# Substitutions in a minibinder against a flavin reductase

The target is a flavin reductase from Coriobacteriales, possibly a single domain of it.

Target sequence: MDPTVMFKHSYGLYIVSSKDEEGAAACLVNTVTQVTAEPIQVVVSVNKDNVTCGRIAASGHFAVTVLDESADMPFIGRFGFRSSADIDKFEGLSCATDEFGDVYTTDHCCGMCACAVRQTVDAGTHLVFLGEVVETRDLGDGAPMTYSYYHTTLKGKTPPKAASYVAE

Starting binder: MKIRLYPMINSWYTFDTIEQVVAFAEKHPKHMLRGNIVIDSPDPEAVREELAEKLEAKGFPPEDYSFFLIPR

In silico complex, binder last:
């Protein structure tokens, strides 16, 4: 089996966030897909080791924002490589709250949806959440970021062996 | 110290040592290092230098991955 075939799939880049009684959490994923149109439903796959996974499972809701091409490596790494247990990922960003009380940032994002969890599938290392979209917001005209753009354009700006970012 | 390999943004592998990372890379297809290597360490720059040198010596192209450093 050649697992590098999975790199030929088309993905976007998304922030998934949720708030429960313990607080807000957010993470970066490439695994958001619309699965039905009536009602509008999406799936998202979230690693069980991610704080956000527990927040979604406890609250029964989540917000999704679609990154646009204005996002840079500091922004991506904040959501993708840091833990909500360690930092407030929303600090210093423009943020809003959806109908469920989930926080999302409007910075570097071109759209959002607020989702109610309908089903959860345990995929071993990840939970897959099926969410019904109950609220949407157009956040602007930025070009939606693709996973290919992230790997070829953003990472290609870093010299070989150098760090793309050093967190504070 | 933790080193995390992210061949995909939504999935990663965690290691405690540089040697474990190099052994993992040698055991898997060469493109499993495609992505970000996150170094969470008191001196992540020193870890980056040693790891990058060892990976290049083993024939892993440095163009396939990039480092994200988290100083502790």
């Amino acid at each position: 089996m050649d697992p590098t075939v999975m790199f030929k799939h088309s993905y976007g880049l998304y922030i998934v966030s949720s708030k429960d009684e313990e607080g807000a959490a957010a993470c970066l994923v490439n695994t958001v897909t619309q699965v039905t149109a009536e009602p509008i439903q999406v799936v998202v796959s979230v690693n069980k080791d991610n704080v956000t996974c527990g927040r979604i499972a406890a609250s029964g809701h989540f917000a999704v924002t679609v990154l646009d091409e204005s996002a840079d490596m500091p922004f991506i790494g904040r959501f993708g490589f840091r833990s909500s247990a360690d930092i407030d990922k929303f600090e210093g960003l423009s943020c809003a709250t959806d109908e469920f009380g989930d926080v999302y940032t409007t910075d570097h994002c071109c759209g959002m949806c607020a989702c109610a969890v309908r089903q959860t599938v345990d995929a071993g290392t990840h939970l897959v959440f099926l969410g019904e979209v109950v609220e949407t917001r157009d956040l602007g005209d930025g070009a939606p970021m693709t996973y290919s753009y992230y790997h070829t354009t953003l990472k290609g700006k870093t010299p070989p062996k150098a760090a793309s970012y050093v967190a504070e | 110290m933790k080193i995390r390999l992210y061949p995909m943004i939504n999935s990663w592998y965690t290691f405690d040592t540089i040697e474990q990372v190099v052994a993992f890379a040698e055991k898997h297809p060469k493109h499993m290092l495609r992505g970000n290597i996150v170094i969470d360490s008191p001196d992540p720059e020193a870890v980056r230098e040693e790891l990058a040198e060892k990976l290049e010596a083993k024939g892993f192209p440095p163009e396939d991955y990039s480092f994200f450093l988290i100083p502790r």

All structures and outcomes here are computed predictions, plausible but unverified by measurement.

## Round 1: Val38Ala + Phe68Trp

Q: Does Val38Ala + Phe68Trp improve on the starting binder, the first reference?

A: No, predicted binding stays about the same, so the reference stands. Both substitutions sit on binder strands. Trp68 keeps the target's Gly77, Phe81 and Tyr165 and trades Ala167 for Met73 and Ser164, while the shorter Ala38 loses target Phe81. A gain and a loss may cancel, or neither may matter much.

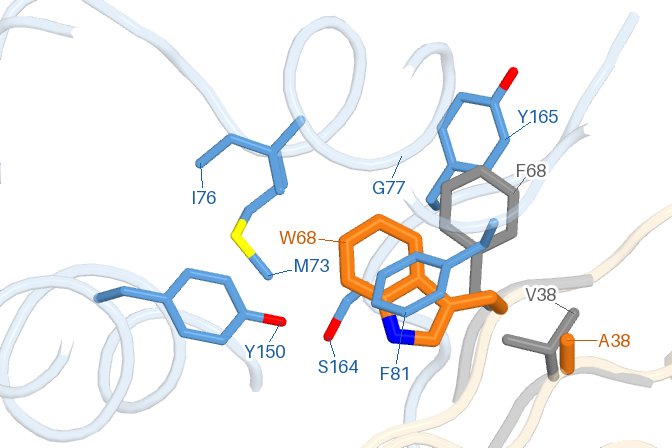
Phe68Trp and Val38Ala near target Met73, Phe81 and Tyr165, with old side chains gray, new ones orange and target residues blue. These views use one predicted model apiece and draw its polar contacts as dashes; the text goes by what most predictions agree on, which may be fewer bonds.

## Round 2: Arg4Gln + Phe67Met + Phe68Leu

Q: Does Arg4Gln + Phe67Met + Phe68Leu help, hurt or make no difference?

A: It hurts predicted binding and is dropped. On the first strand, Gln4 loses arginine's hydrogen bond to the backbone of target Phe81. Met67 keeps its backbone pairing but leaves target Lys161 and Ala163, and Leu68 exchanges target Gly77, Tyr165 and Ala167 for Met73, Ser164 and Val166. The flat aromatic rings may fit this surface better.

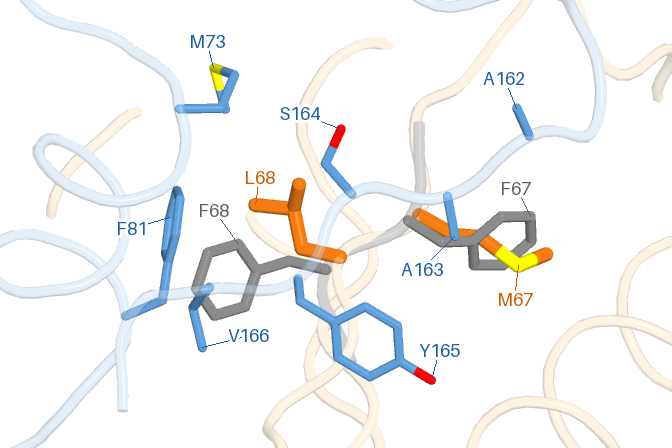
Phe68Leu and Phe67Met beside target Met73, Phe81 and Ser164.

## Round 3: Ile9Leu + Arg34Ile + Leu69Pro

Q: Is Ile9Leu + Arg34Ile + Leu69Pro an upgrade over the reference?

A: No, it is a predicted downgrade. Binder Leu69 forms backbone hydrogen bonds with target Tyr165 and Ala167. Proline has no amide hydrogen, suits strands poorly and loses all steady contact here, making it a likely cause. In the binder's loops, Leu9 loses a backbone hydrogen bond to target Tyr147, while Ile34 stays against target Phe7.

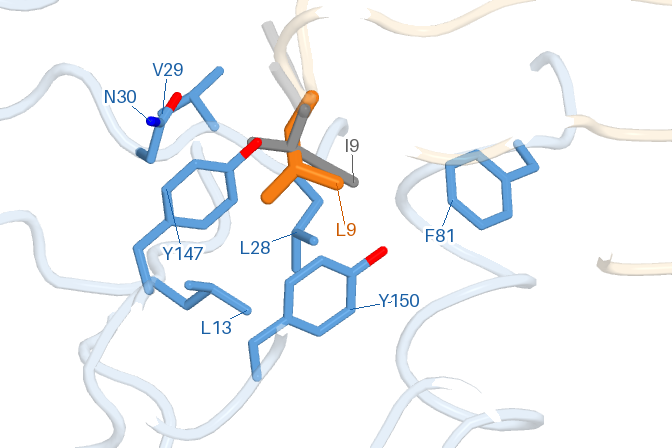
Ile9Leu among target Leu13, Leu28, Phe81 and Tyr147.

## Round 4: His31Asn + Glu56Met + Phe68Ile

Q: Could His31Asn + Glu56Met + Phe68Ile give the binder a tighter hold?

A: No, the modelled hold is looser, and the reference stays. Uncharged Met56, on the second helix, cannot keep glutamate's salt bridge to target Lys161. Ile68 retains only target Phe81 from the patch that phenylalanine covers. Either loss could matter, whereas Asn31 still meets target Thr4.

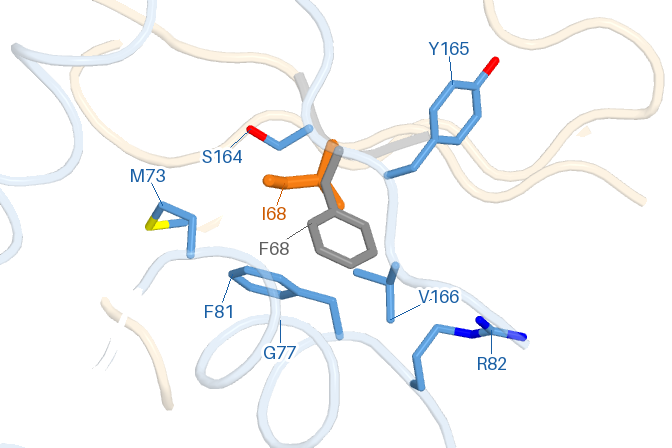
Phe68Ile near target Gly77, Phe81 and Tyr165.

## Round 5: Val38Trp + Arg48Phe

Q: Does Val38Trp + Arg48Phe affect how the binder binds?

A: It seems to: predicted binding weakens, and the pair is discarded. In the reference, Val38 rests against target Phe81, and the helical Arg48 donates a hydrogen bond to the backbone of target Lys161. The variant cannot be placed reliably on the target, so crowding by tryptophan and loss of that donor are only possible explanations.

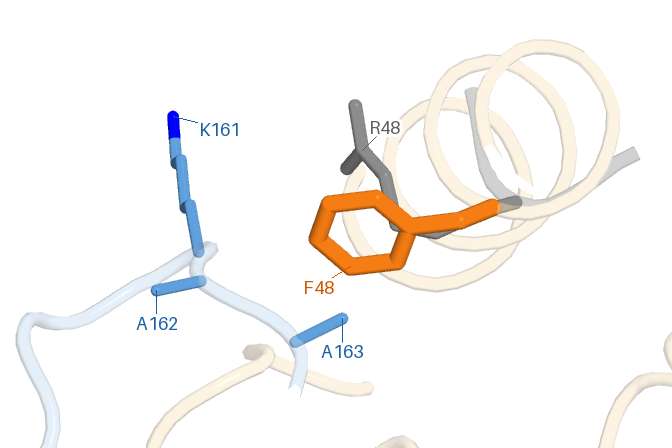
Arg48Phe with target Lys161, Ala162 and Ala163.

## Round 6: Asn10Glu + Ser66Asp

Q: If Asn10Glu + Ser66Asp were the only difference from the reference, would binding remain the same?

A: Yes, it is expected to stay roughly level, and neither substitution is kept. Glu10 trades target Thr31 for Val29 and adds hydrogen bonding to target Asn47. Asp66 forms a salt bridge with target Lys155, which serine only grazes. These bonds may merely repay the cost of drawing charged groups out of water.

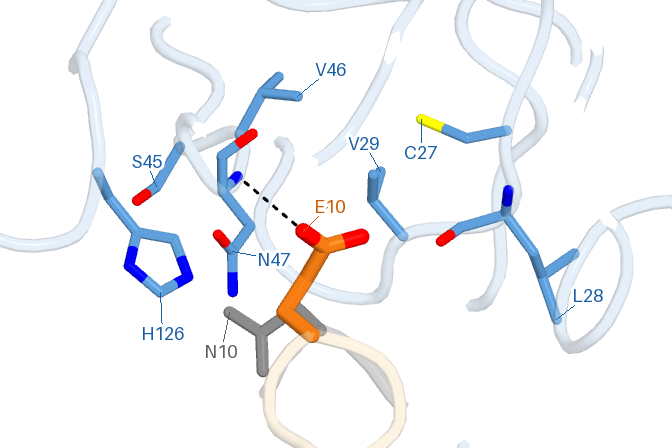
Asn10Glu near target Val29, Asn47 and His126.

## Round 7: Pro29Met + Val38Tyr + Ile70Trp

Q: Does Pro29Met + Val38Tyr + Ile70Trp make the binder bind better?

A: No, it is predicted to bind far worse, and no dependable complex emerges. In the reference, Pro29 has no lasting target contact, Val38 meets target Phe81 and Ile70 meets target Arg82. Both designs with a large aromatic at 38 fare poorly, which suggests limited room there, although neither isolates that substitution.

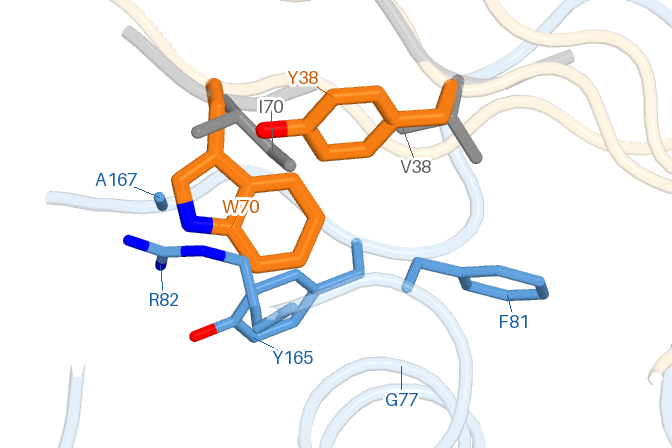
Ile70Trp and Val38Tyr with target Phe81 and Arg82.

## Round 8: His31Tyr + Phe68Trp

Q: How does His31Tyr + Phe68Trp rate: helpful, harmful or neutral?

A: It helps predicted binding and becomes the reference. Loop position 31 shifts from target Thr4 to Pro3, and neighbouring binder Lys30 gains a salt bridge to target Asp2. The larger ring of Trp68 keeps phenylalanine's partners and adds target Met73. Trp68 also appears in the neutral first round, so either Tyr31 contributes here or Ala38 offsets a benefit there.

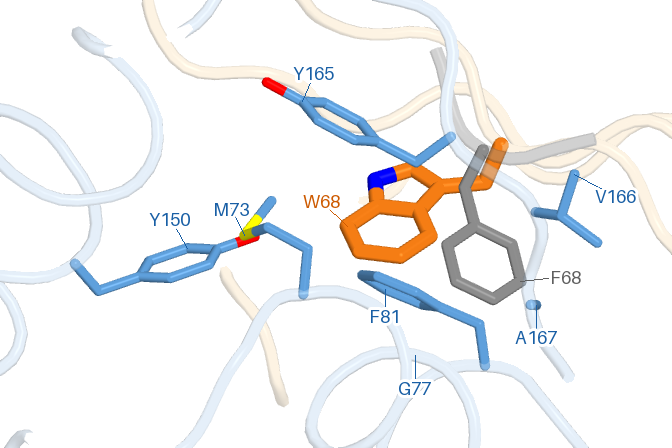
Phe68Trp among target Met73, Gly77, Phe81, Tyr165 and Ala167.

## Round 9: Leu33Ala + Glu63Asp + Leu69Phe

Q: Is Leu33Ala + Glu63Asp + Leu69Phe an upgrade for binding?

A: No, it is a sideways move in the predictions and is not adopted. The shorter Ala33 and Asp63 largely withdraw from target Phe7 and Pro160, respectively. Phe69 adds contact with target Ser164 and preserves the backbone bonds to Tyr165 and Ala167, which may matter more than the side chain.

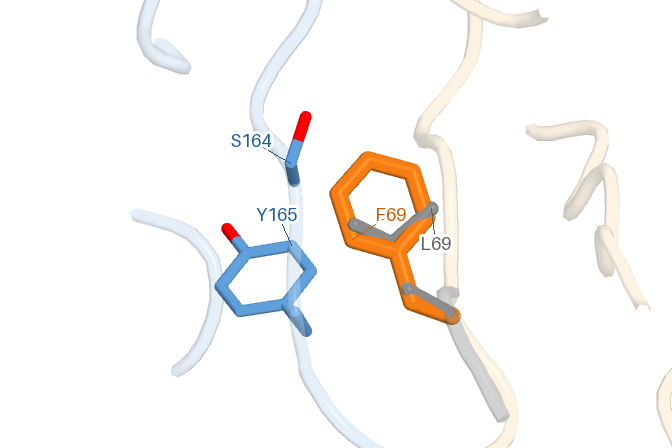
Leu69Phe beside target Ser164 and Tyr165.

## Round 10: Pro62Glu + Glu63Met + Pro71Glu

Q: Could Pro62Glu + Glu63Met + Pro71Glu tighten the binder's hold?

A: No, the computed hold loosens, so the reference remains. Glu62 reaches target Lys161, Met63 loses target Pro160, and Glu71 pairs its backbone with target Val166. Binder Phe67 switches backbone partner from target Tyr165 to Ser164. That altered pairing, or the added flexibility from removing two loop prolines, may outweigh the new contacts.

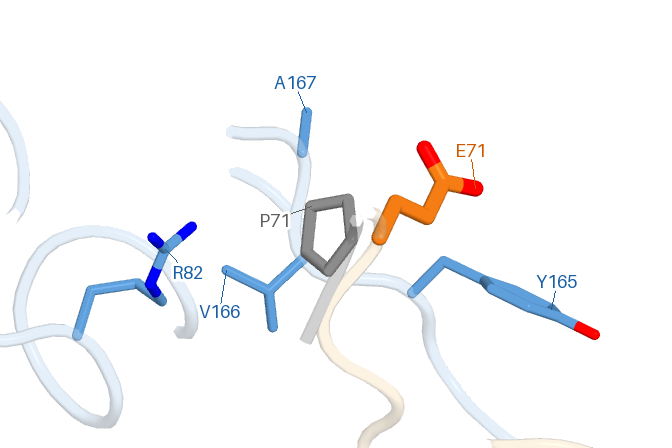
Pro71Glu near target Tyr165, Val166 and Ala167.

## Round 11: Ile9Val + Leu69Trp

Q: Does Ile9Val + Leu69Trp have any effect on binding?

A: It doesn't appear to in the predictions, and the reference is unchanged. The smaller Val9 loses target Asn30 and Phe81 but retains Leu28, Val29 and the backbone bond to Tyr147. Trp69 keeps the strand pairing and adds target Ser164 and Val166. Both substitutions seem tolerated, though their effects could offset each other.

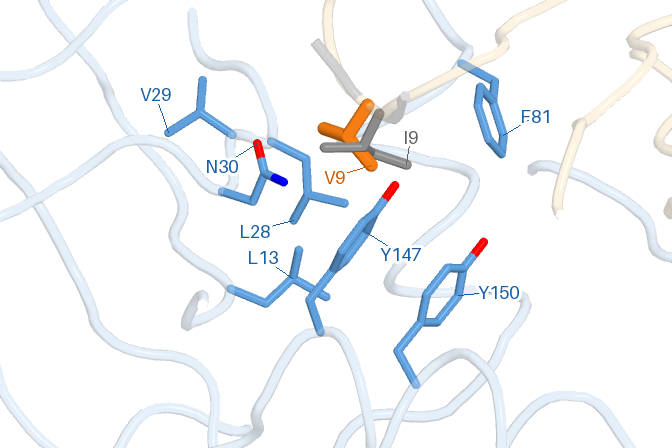
Ile9Val among target Leu28, Val29, Phe81 and Tyr147.

## Round 12: Lys30Arg + Phe67Lys

Q: With Lys30Arg + Phe67Lys as the only difference, would binding stay the same?

A: No, it is predicted to fall sharply, leaving no trustworthy bound arrangement. In the reference, Lys30 forms a salt bridge with target Asp2, while Phe67 lies against target Ser164 and pairs with Tyr165. Arginine preserves the charge at 30, so swapping a ring for a charge at 67 is the likelier, though unproven, cause.

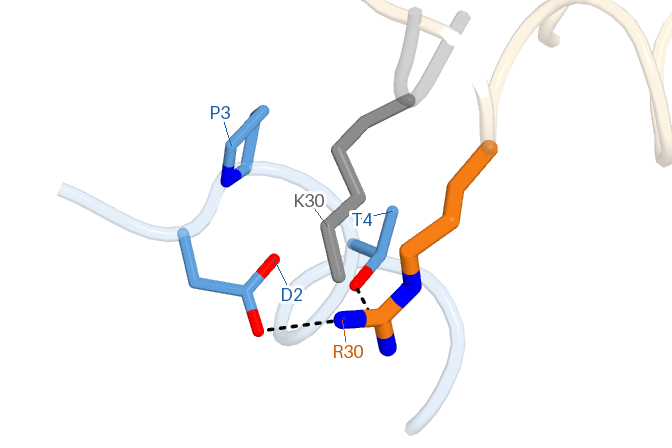
Lys30Arg with target Asp2, Pro3 and Thr4.

## Round 13: Tyr6Phe + Gly35Ala + Pro62Gln

Q: Does Tyr6Phe + Gly35Ala + Pro62Gln make the binder bind better?

A: Yes, predicted binding goes up, and all three substitutions join the reference. On the first strand, Phe6 lacks tyrosine's hydroxyl but still lies against target Phe81. Ala35 gives up a faint contact with target Lys155, as Gln62 does with target Pro160 and Lys161. The contacts do not explain the improvement.

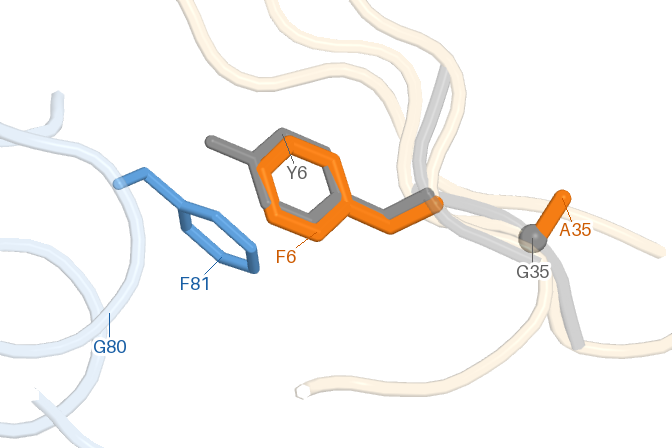
Tyr6Phe and Gly35Ala with target Gly80 and Phe81.

## Round 14: Trp12Phe + Lys30Leu + Asn36Asp

Q: Does Trp12Phe + Lys30Leu + Asn36Asp help, hurt or come out neutral?

A: It hurts modelled binding and is set aside. Trp12 covers target Asn47, Asp49 and Asn50, a patch the smaller phenylalanine only brushes. Leu30 loses the salt bridge to target Asp2. Asp36 keeps the hydrogen bond to target Tyr150 and gains a salt bridge to Lys155, apparently too little to compensate.

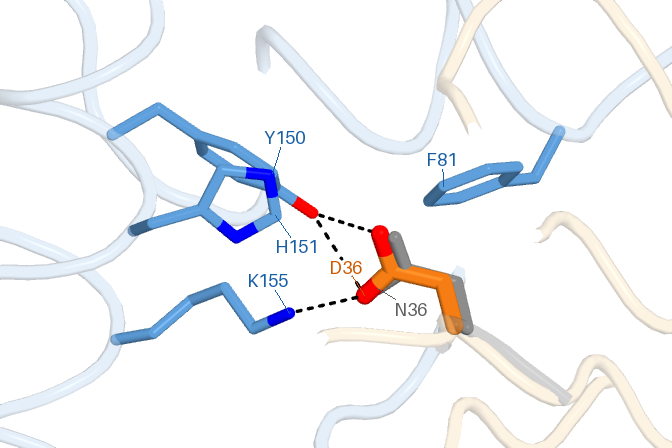
Asn36Asp near target Phe81, Tyr150 and Lys155.

## Round 15: Arg4Leu + Ala35Ile + Phe67Met

Q: Is Arg4Leu + Ala35Ile + Phe67Met an upgrade over the reference?

A: No, it is a large predicted downgrade. Leucine's side chain cannot replace the hydrogen bond from Arg4 to the backbone of target Phe81. Met67 keeps phenylalanine's partners, and Ile35, like alanine, makes no steady target contact. The missing arginine is a plausible cause, though round 2 shares both that loss and Met67.

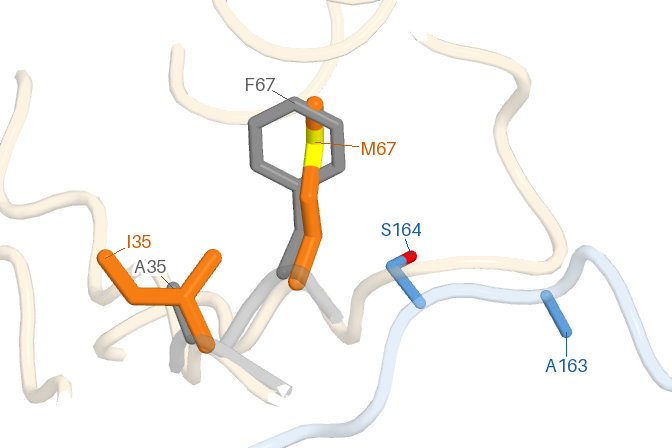
Phe67Met and Ala35Ile with target Ala163 and Ser164.

## Round 16: Ser11Asn + Arg34His

Q: Could Ser11Asn + Arg34His give a tighter hold on the target?

A: Yes, the predicted hold is tighter, and this becomes the reference. Where Ser11 only skims the surface, the longer Asn11 hydrogen-bonds to target Asn47 and leans on His126. His34 keeps arginine's partners, target Phe7 and His151. The new amide contacts offer the clearest explanation, but the two loop substitutions are not tested separately.

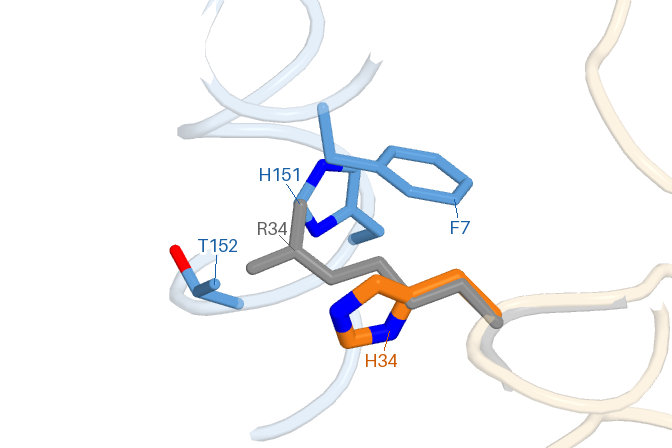
Arg34His beside target Phe7 and His151.

## Round 17: Arg4Val + Ser66Tyr + Pro71Leu

Q: Does Arg4Val + Ser66Tyr + Pro71Leu change how the binder binds?

A: It seems to: computed binding weakens greatly, and the reference stands. Tyr66 spreads over target Met73, Lys155, Thr158, Ala163 and Ser164, and Leu71 gains backbone bonds to target Val166 and Glu168. However, binder positions 4, 11 and 66 lose their hydrogen bonds to target Phe81, Asn47 and Lys155, respectively. Broader contact may be a poor trade for those bonds.

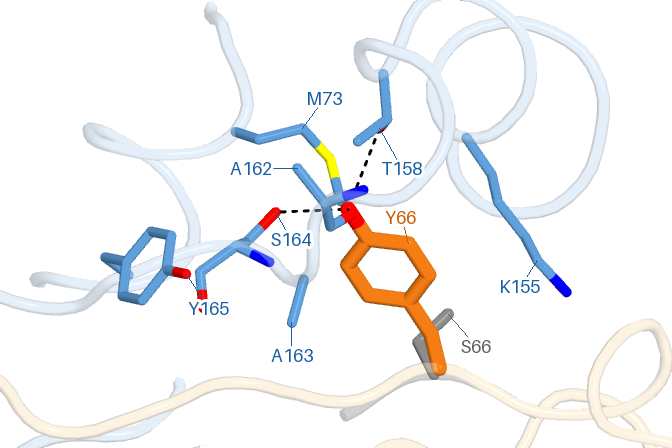
Ser66Tyr among target Met73, Lys155, Thr158 and Ser164.

## Round 18: Ile9Gln + Tyr65Leu

Q: If only Ile9Gln + Tyr65Leu separated a design from the reference, would binding remain the same?

A: No, it is expected to decrease steeply. Gln9 finds hydrogen bonds to the backbone of target Leu28 and Gly80 but loses Phe81, and binder Asn11 lets go of target Asn47 and His126. A polar amide probably suits this largely hydrophobic site poorly. Leu65 loses only a faint contact with target Lys155, though it may also contribute.

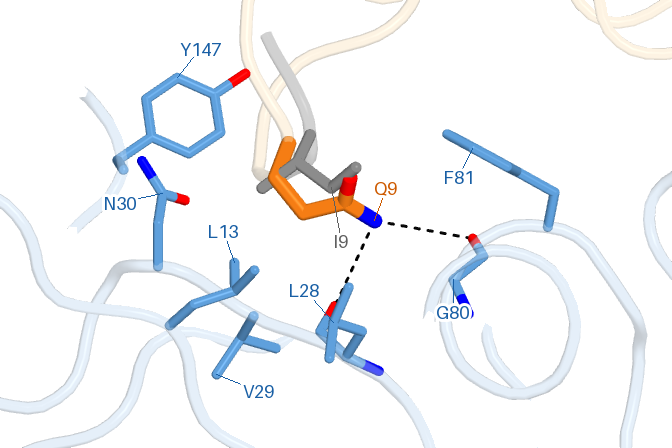
Ile9Gln among target Leu28, Gly80, Phe81 and Tyr147.

## Round 19: Lys30Glu + Leu33Ile + Arg48Lys

Q: Does Lys30Glu + Leu33Ile + Arg48Lys improve binding?

A: No, predicted binding is far worse. Glu30 loses the salt bridge to target Asp2 and brings a like charge to that region, probably causing repulsion. The other substitutions look milder: Ile33 stays on target Thr4, and position 48 moves from target Ala163 to Ser164.

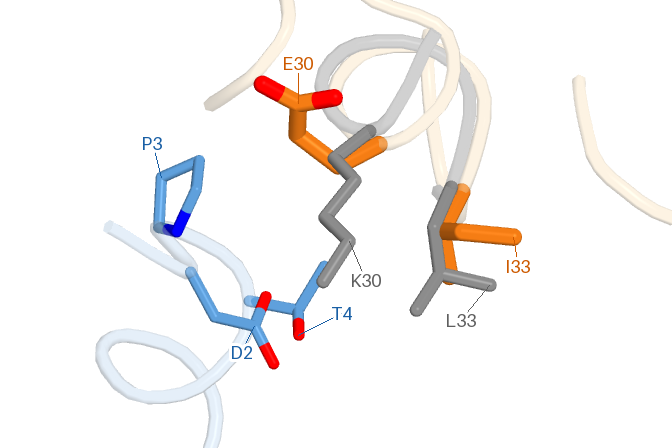
Lys30Glu and Leu33Ile near target Asp2, Pro3 and Thr4.

## The best design and what this target wants

The best design is the round 16 reference, predicted to bind far better than the start. It carries Tyr6Phe + Ser11Asn + His31Tyr + Arg34His + Gly35Ala + Pro62Gln + Phe68Trp.

Final binder: MKIRLFPMINNWYTFDTIEQVVAFAEKHPKYMLHANIVIDSPDPEAVREELAEKLEAKGFPQEDYSFWLIPR

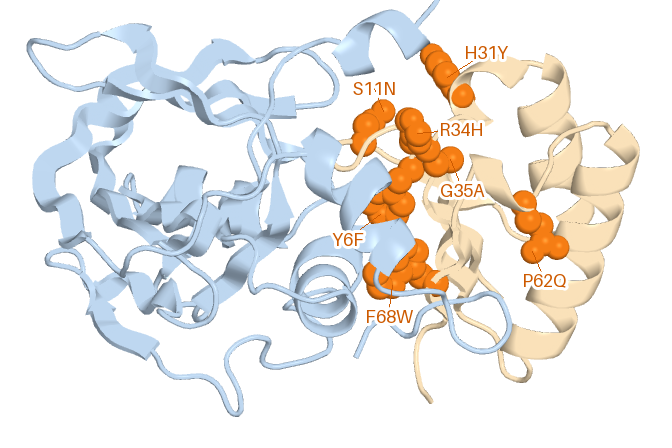
The final complex, with the target pale blue, the binder pale orange and side chains that differ from the start as orange spheres.

The predictions favor surrounding target Phe81 with an aromatic ring at binder position 6, a compact side chain at 38 and tryptophan at 68, while Arg4 bonds to its backbone. They also favor a branched hydrophobic residue, isoleucine or valine, at 9 against target Leu28 and Tyr147. Binder positions 67 to 69 pair as a strand with target Tyr165 and Ala167, with phenylalanine preferred at 67 and leucine or an aromatic tolerated at 69.

In the binder's loops, the favored design places Asn11 and Trp12 against target Asn47, Lys30 against target Asp2, and Tyr31 against target Pro3.

Because substitutions always come in groups, each preference is an inference. With that caution, the predictions argue against replacing Arg4, removing the positive charge at 30, or introducing a polar residue at 9, a large aromatic at 38, lysine at 67, an aliphatic residue at 68 or proline at 69.